Design review of a minibinder against chloroplastic translation initiation factor IF-2

The starting design is an 84-residue minibinder that lays two helices and their connecting loop across strands and loops of chloroplastic IF-2 from flowering plants (Mesangiospermae). All structures and binding changes here are a model's predictions, not experimental observations.

Target sequence, possibly a single domain: MEGLLELAEEEVPLGSVKVRAVFSSGSGKAAGCMVTTGKVVQDCNVRVIRKGKEVYVGTLDSLRRVKETVKEVGAGLECGIGVDDFDEWEEGDIIEAFNTVKKARTLEEASATVTAALKDAGVQV

Starting binder: SHKLKVIRREIKRLIRMLRNGEYNFSIENAFWFYYFFKDSFKKLRRKIEKRGATKEEKKLIKEIEKLLKELFSLLEKLKKEANN

Here is the predicted structure of the unmutated complex.
């Protein structure tokens, strides 16, 4: 049985999102988004990339389809996204969704996923 | 009144984009923008009415209510056309 690993931040990629349109209320902005690969999930981490540069890293605050808050949106679907302490969206922004591994169980799940992907590609682990 | 003017301008912009067909998002995302505006306006209106709305603010509130109804009607029409 593998013992507990030192607590360290490790990113596990979830998906990629493109911002298609932005509207303002004067108090905040709404980003209308398309998930391009993978998925976006409630409470995941996100990073916003603009012209190849990271302009924000934080936590997803809201994930909605139309008026319904949802737990997950997959590739090919559209959604509205809000994040903590950031509303300076611009059209063309790329949102990278990921999870941060903080517990041994979470690290073990991430390791198993990588191992499974390597086996599918024919790489012996 | 500044935030009310922003909301009014942005709703008009969305309506214009939808009528002209000049948009790169789905009708589903457009409905989401509608609910974003509706919720934001509801919160702002509550704050303004609690402190006492000015004459200008009352006029803007009525205009925004009309625009939201117009936007929703347009979205329902577009949704119906997309399903046909």
């Amino acid at each position: 049985m593998e013992g507990l690993l030192e607590l360290a931040e490790e990113e596990v990629p979830l998906g990629s999102v493109k911002v298609r349109a932005v509207f303002s209320s004067g108090s905040g902005k709404a980003a209308g988004c398309m998930v391009t690969t993978g998925k976006v999930v409630q409470d995941c981490n996100v990073r916003v990339i603009r012209k190849g540069k990271e302009v924000y890293v934080g936590t997803l605050d809201s994930l909605r389809r139309v008026k319904e808050t949802v737990k997950e949106v997959g590739a090919g679907l559209e959604c509205g996204i809000g994040v903590d302490d950031f509303d300076e969206w611009e059209e063309g922004d790329i949102i990278e969704a990921f999870n941060t591994v903080k517990k041994a169980r979470t690290l073990e799940e991430a390791s198993a996923t990588v191992t499974a992907a390597l086996k599918d590609a024919g790489v012996q682990v | 009144s500044h935030k009310l003017k922003v909301i009014r301008r942005e709703i008009k912009r969305l309506i214009r984009m939808l009528r002209n067909g000049e948009y790169n998002f789905s009708i589903e995302n457009a409905f989401w923008f509608y609910y974003f505006f509706k919720d934001s306006f509801k919160k702002l209106r509550r704050k303004i009415e609690k402190r006492g709305a000015t004459k200008e603010e009352k006029k803007l509130i009525k205009e925004i209510e009309k625009l939201l109804k117009e936007l929703f009607s347009l979205l329902e029409k577009l949704k119906k056309e997309a399903n046909n």

Binder helix 1 runs along target residues V22 to G26, and the connecting loop meets target R20, A21 and E78. Helix 2 covers target A30 to G32 and reaches the target's R64 to K67. Both helices touch target F23. Each mutant is compared with the parent, the best design so far, and every substitution is in the binder.

K3->N is predicted to produce much looser binding than the parent. K3, early in helix 1, rests against target G26. Asparagine is shorter and uncharged, but the mutant has no reliable pose, so the cause is uncertain.

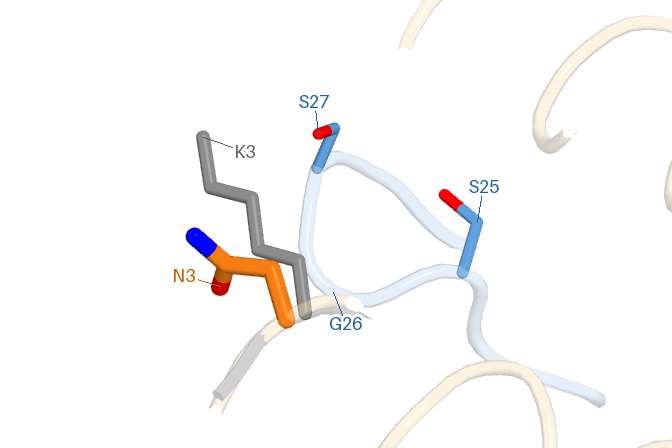
K3->N laid onto the parent's pose near target S25, G26 and S27, with the old side chain gray, the new one orange and target residues blue. Throughout, dashed lines are the polar contacts of just the one model drawn; the text counts only contacts that most of the models share.

Given E10->Y, the mutant is expected to fall short of the parent. E10, in helix 1, hydrogen-bonds to the backbone of target S24. Tyrosine touches target F23 and S24 but loses that bond, and binder R13 loses its hold on target V22 and F23. Ring contact seems a poor substitute for a carboxylate beside this exposed backbone.

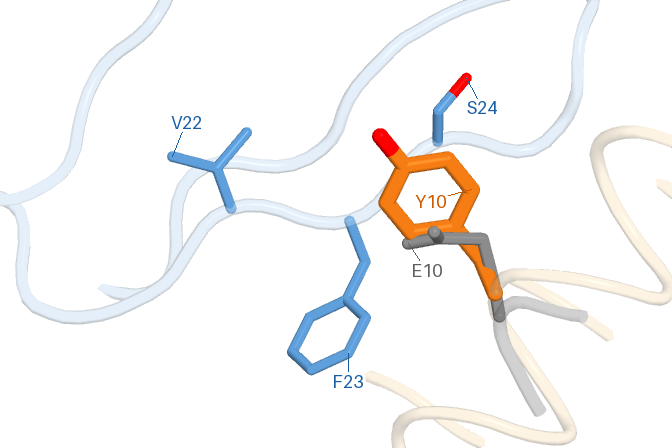
E10->Y beside target V22, F23 and S24.

Following F37->Y, the complex shows severely impaired binding in the model. F37, in helix 2, lies against target F23, and the mutant cannot be placed with confidence. The added hydroxyl may lack room or a polar partner in this hydrophobic contact.

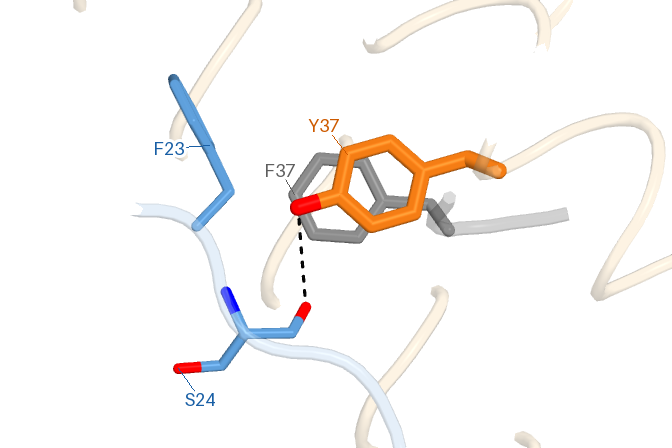
F37->Y beside target F23 and S24.

N29->L improves predicted binding. In helix 2, N29 touches target E78, whereas leucine also reaches target G32, although binder F25 loses contact with target F23. The wider coverage of the strand surface may help in this parent. L29 is carried forward.

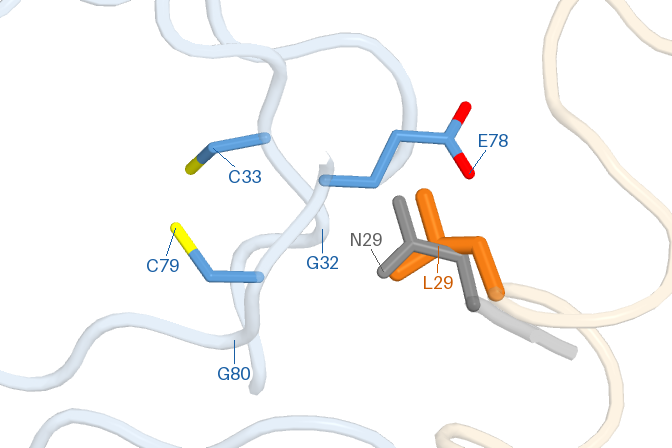
N29->L among target G32, C33, E78, C79 and G80.

With N24->D and S26->G together, computed binding improves. Both lie in the binder's loop. N24 makes a backbone hydrogen bond to target R20, which D24 only grazes. Glycine gives up the serine's side-chain bond to target E78 but keeps the backbone one. Binder L29 gains a backbone bond to target E78 and contact with target C79, while binder E28 forms a salt bridge with target R65. A more flexible loop may seat helix 2 better, but neither substitution can be credited alone. Both are kept.

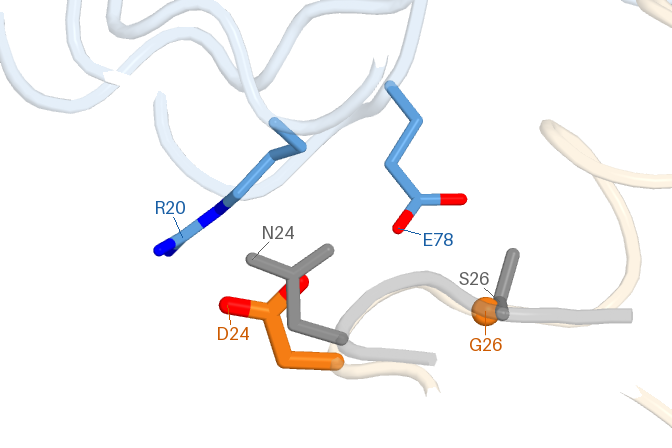
N24->D and S26->G with target R20 and E78.

L14->K produces far weaker predicted binding. Both side chains touch target F23 from helix 1, but in the mutant binder E10 loses its bond to the backbone of target S24, and binder V6 leaves that residue too. A charge in the hydrophobic cluster probably unsettles the helix, and a new salt bridge from binder D39 to target R64 does not compensate.

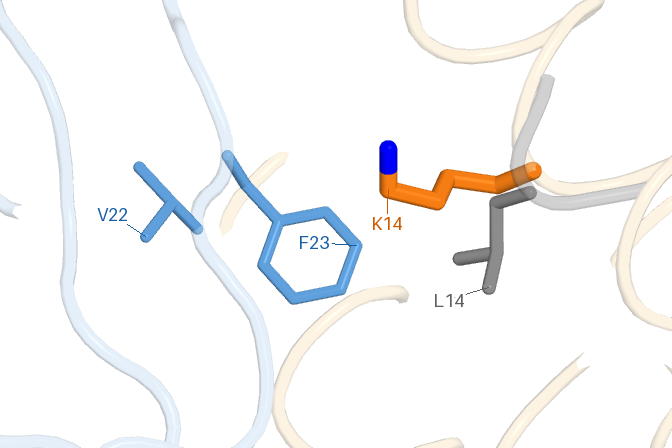
L14->K beside target V22 and F23.

Given S40->A, the mutant is expected to match the parent, which stays in place. Either side chain only brushes target S25 from helix 2, so the hydroxyl appears to contribute little.

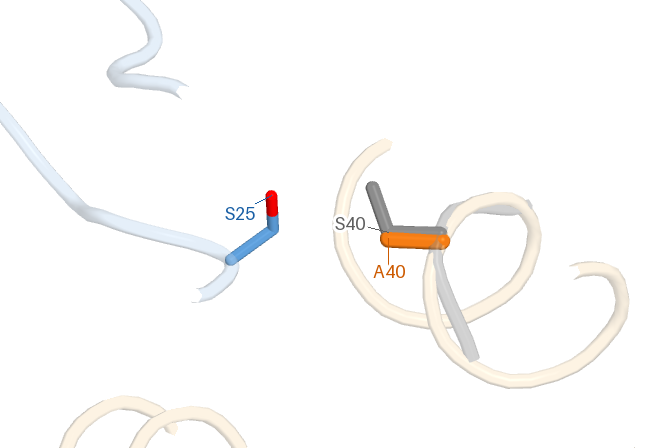
S40->A near target S25.

Following W32->F, the modelled complex shows improved binding. In this parent, the helix 2 tryptophan covers target A30, A31, G32, V66 and G80. Phenylalanine gives up target A31 and G32, keeps the rest and adds target R64. The smaller ring may fit more comfortably between the strands and the target loop while still burying nonpolar surface. F32 joins the parent.

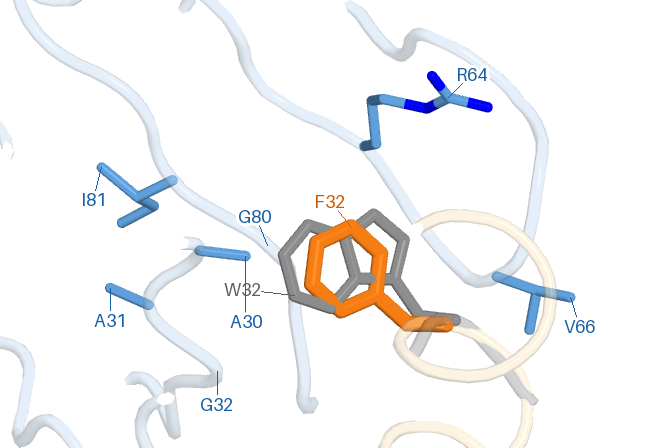
W32->F among target A30, A31, G32, R64, V66, G80 and I81.

I7->V has no appreciable effect on predicted binding. Valine preserves this helix 1 contact with target S25, suggesting that isoleucine's extra carbon is dispensable. The parent keeps I7.

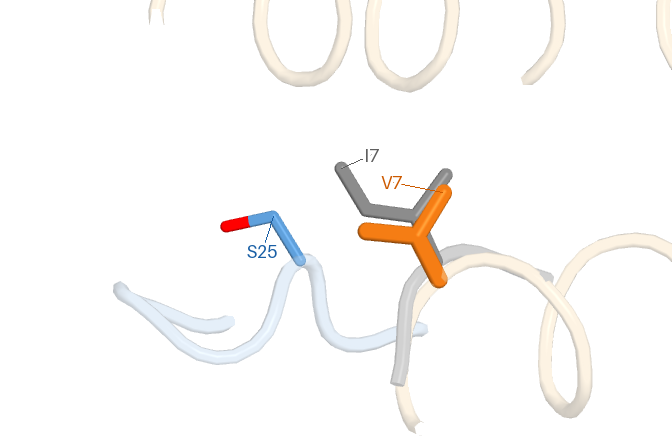
I7->V beside target S25.

With M17->V, computed binding holds steady. M17 reaches target F23 from helix 1, while the shorter valine makes no lasting target contact, and binder F36 also loses touch with F23. These contacts seem peripheral, perhaps because other side chains still surround the ring. M17 stays.

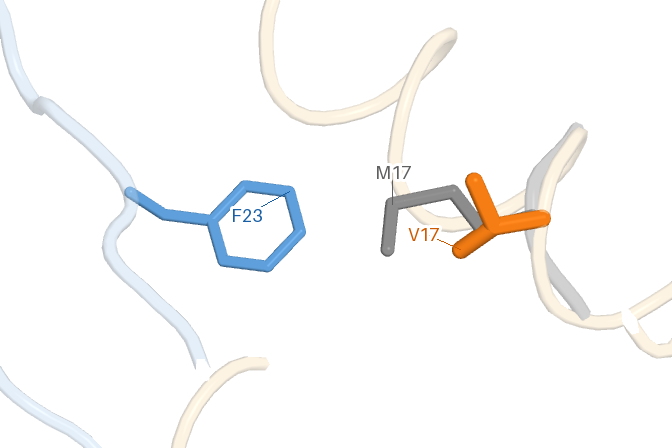
M17->V near target F23.

D24->Q with F25->Y produces predicted binding roughly equivalent to the parent's. In the current parent, loop residue D24 forms a salt bridge with target R20, which glutamine scarcely meets. Tyrosine keeps F25's contact with target A21, and binder M17 slips off target F23. The salt bridge looks dispensable, unless the two substitutions offset each other. Neither is adopted.

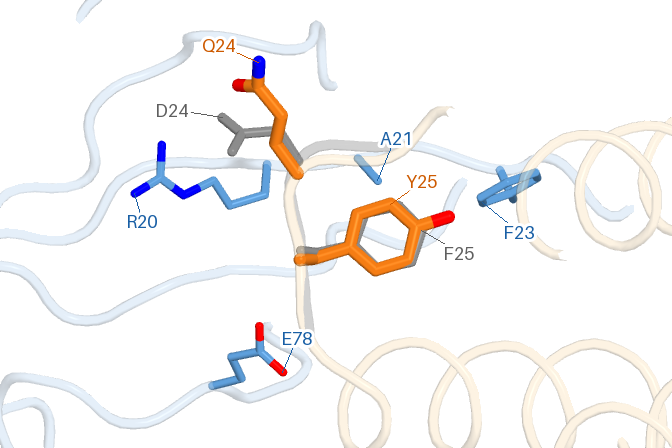
D24->Q and F25->Y with target R20, A21, F23 and E78.

Given Y35->L, the mutant is expected to bind less well than the parent. Both residues lie against target V66 and K67 from helix 2, so the contacts do not explain the loss. A broad ring may simply cover the valine and the lysine's aliphatic stem better.

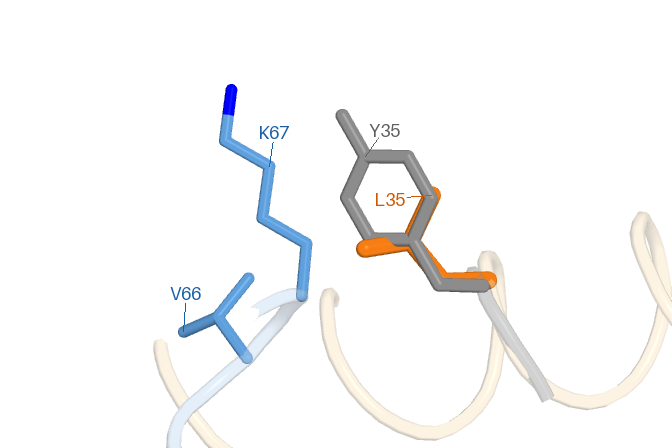
Y35->L beside target V66 and K67.

Following F32->N, the complex shows impaired predicted binding. Asparagine hydrogen-bonds to the backbone of target R64 and V66 and still touches V66, but loses the ring's contacts with target A30 and G80. Binder K3 also drops a hydrogen bond it makes to target S27 in the parent. The new polar bonds apparently cannot replace the lost nonpolar coverage.

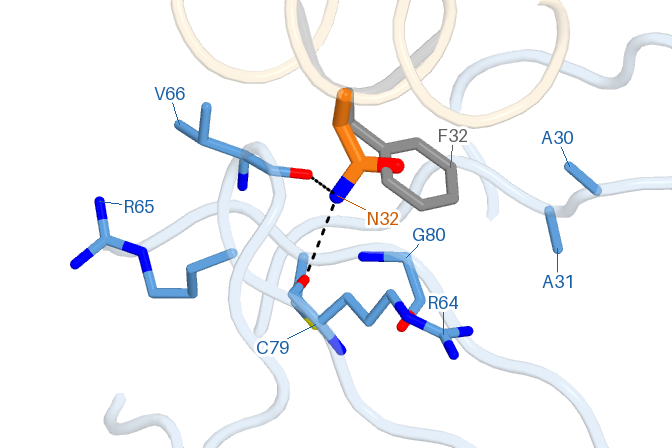
F32->N among target A30, A31, R64, R65, V66, C79 and G80.

E10->K greatly impairs binding in the model. Lysine makes only glancing contact with target F23 and S24, and cannot accept the backbone hydrogen bond as glutamate does. Binder K3 loses target G26 and S27, and binder V6 loses target S24. As with tyrosine, removing the carboxylate seems to loosen helix 1, and a positive charge beside binder R13 may add to the damage.

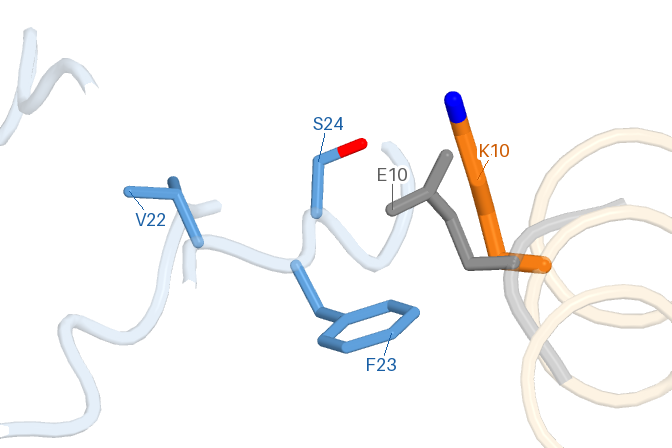
E10->K beside target V22, F23 and S24.

With L29->N, predicted binding is about unchanged. The restored asparagine loses target C79, but keeps contact with target G32 and E78, retains the backbone bond to E78 and adds a hydrogen bond to the backbone of target C33. Leucine's earlier advantage thus appears to depend on its surroundings, since binder positions 24, 26 and 32 have changed in the meantime. The parent retains L29.

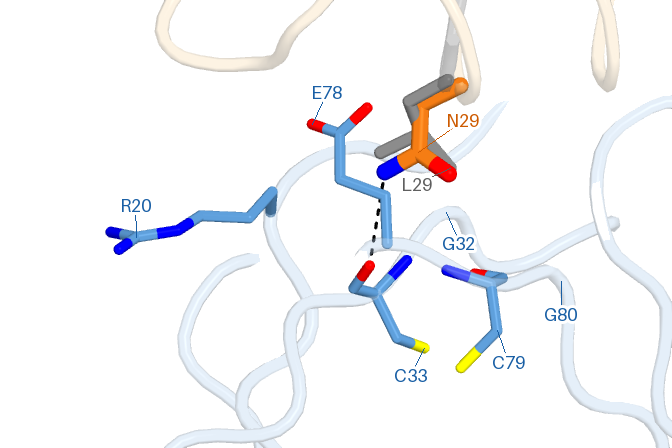
L29->N among target R20, G32, C33, E78, C79 and G80.

K3->H combined with E28->V produces much looser predicted binding. In the parent, K3 touches target G26 and bonds to target S27, while E28 in helix 2 pairs with target R65 and leans on target V66. No dependable pose emerges for the mutant. The result echoes K3->N, but the blame cannot be divided between the substitutions.

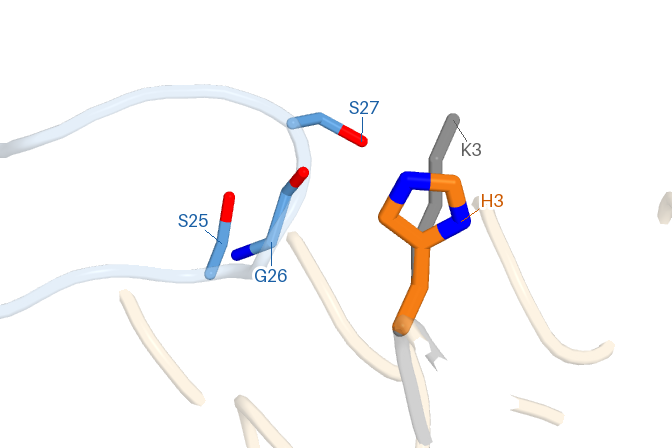
K3->H laid onto the parent's pose near target S25, G26 and S27.

Given F32->R, the mutant is expected to fall far short of the parent. The ring sits among target A30, R64, V66 and G80, and with arginine the model finds no convincing pose. Burying a positive charge close to target R64 and R65 is a plausible cause.

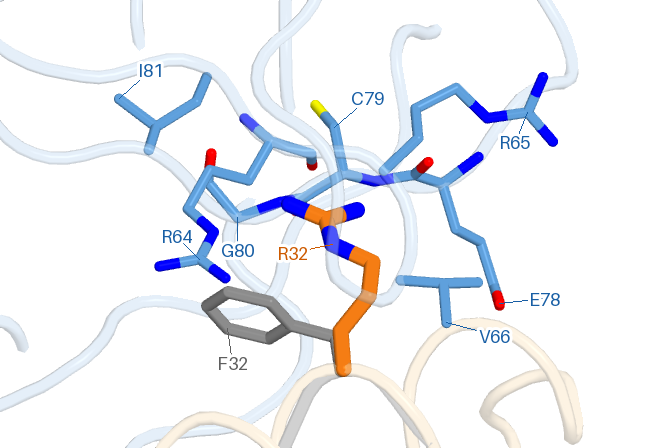
F32->R laid onto the parent's pose among target R64, R65, V66, E78, C79, G80 and I81.

Following E10->W and L29->I, the modelled complex shows impaired binding. Tryptophan touches target F23 and S24 without the backbone bond, and binder K3 and V6 lose contacts with target S24, G26 and S27. Isoleucine keeps target G32 and E78, trading target C79 for R20 and C33. The pattern resembles the other position 10 mutants, though isoleucine's share is not isolated.

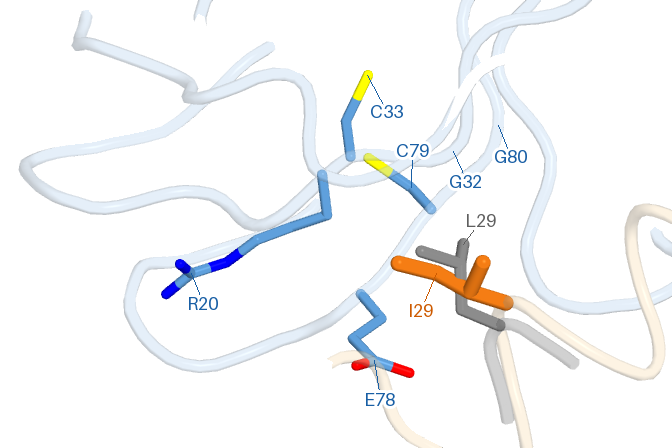
L29->I among target R20, G32, C33, E78, C79 and G80.

The best design carries N24->D, S26->G, N29->L and W32->F. It has a confidently modelled interface and is predicted to bind far better than the starting design.

Final binder: SHKLKVIRREIKRLIRMLRNGEYDFGIELAFFFYYFFKDSFKKLRRKIEKRGATKEEKKLIKEIEKLLKELFSLLEKLKKEANN

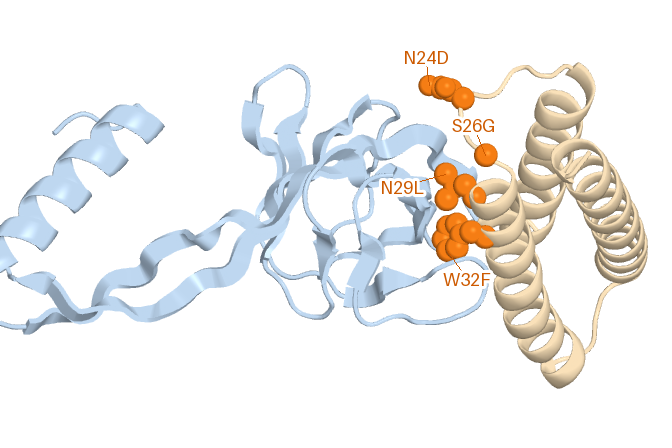
The whole final complex, with the target pale blue, the binder pale orange and side chains that differ from the start as orange spheres.

The predictions favor a binder that surrounds target F23 with nonpolar side chains, notably L14 and F37, and avoids a charge at the former or a hydroxyl at the latter. Along helix 1 they favor glutamate at position 10, bonded to the backbone of target S24, over an aromatic or lysine. They also favor keeping K3 beside target G26 and S27.

On helix 2, the model prefers an aromatic at position 32 against target A30, V66 and G80, with phenylalanine ahead of tryptophan, while asparagine and especially arginine are best avoided. Tyrosine at position 35 is favored over leucine for covering target V66 and K67. Binder F33, F36 and the E28 salt bridge to target R65 also belong to the interface, but none is tested alone.

In the binder's loop, the predictions favor D24 and G26 as a pair, with backbone bonds from binder positions 26 and 29 to target E78. With that loop and F32 in place, position 29 accepts leucine or asparagine. Binder positions 7, 17 and 40 tolerate the smaller side chains tried and look like the safest places to vary.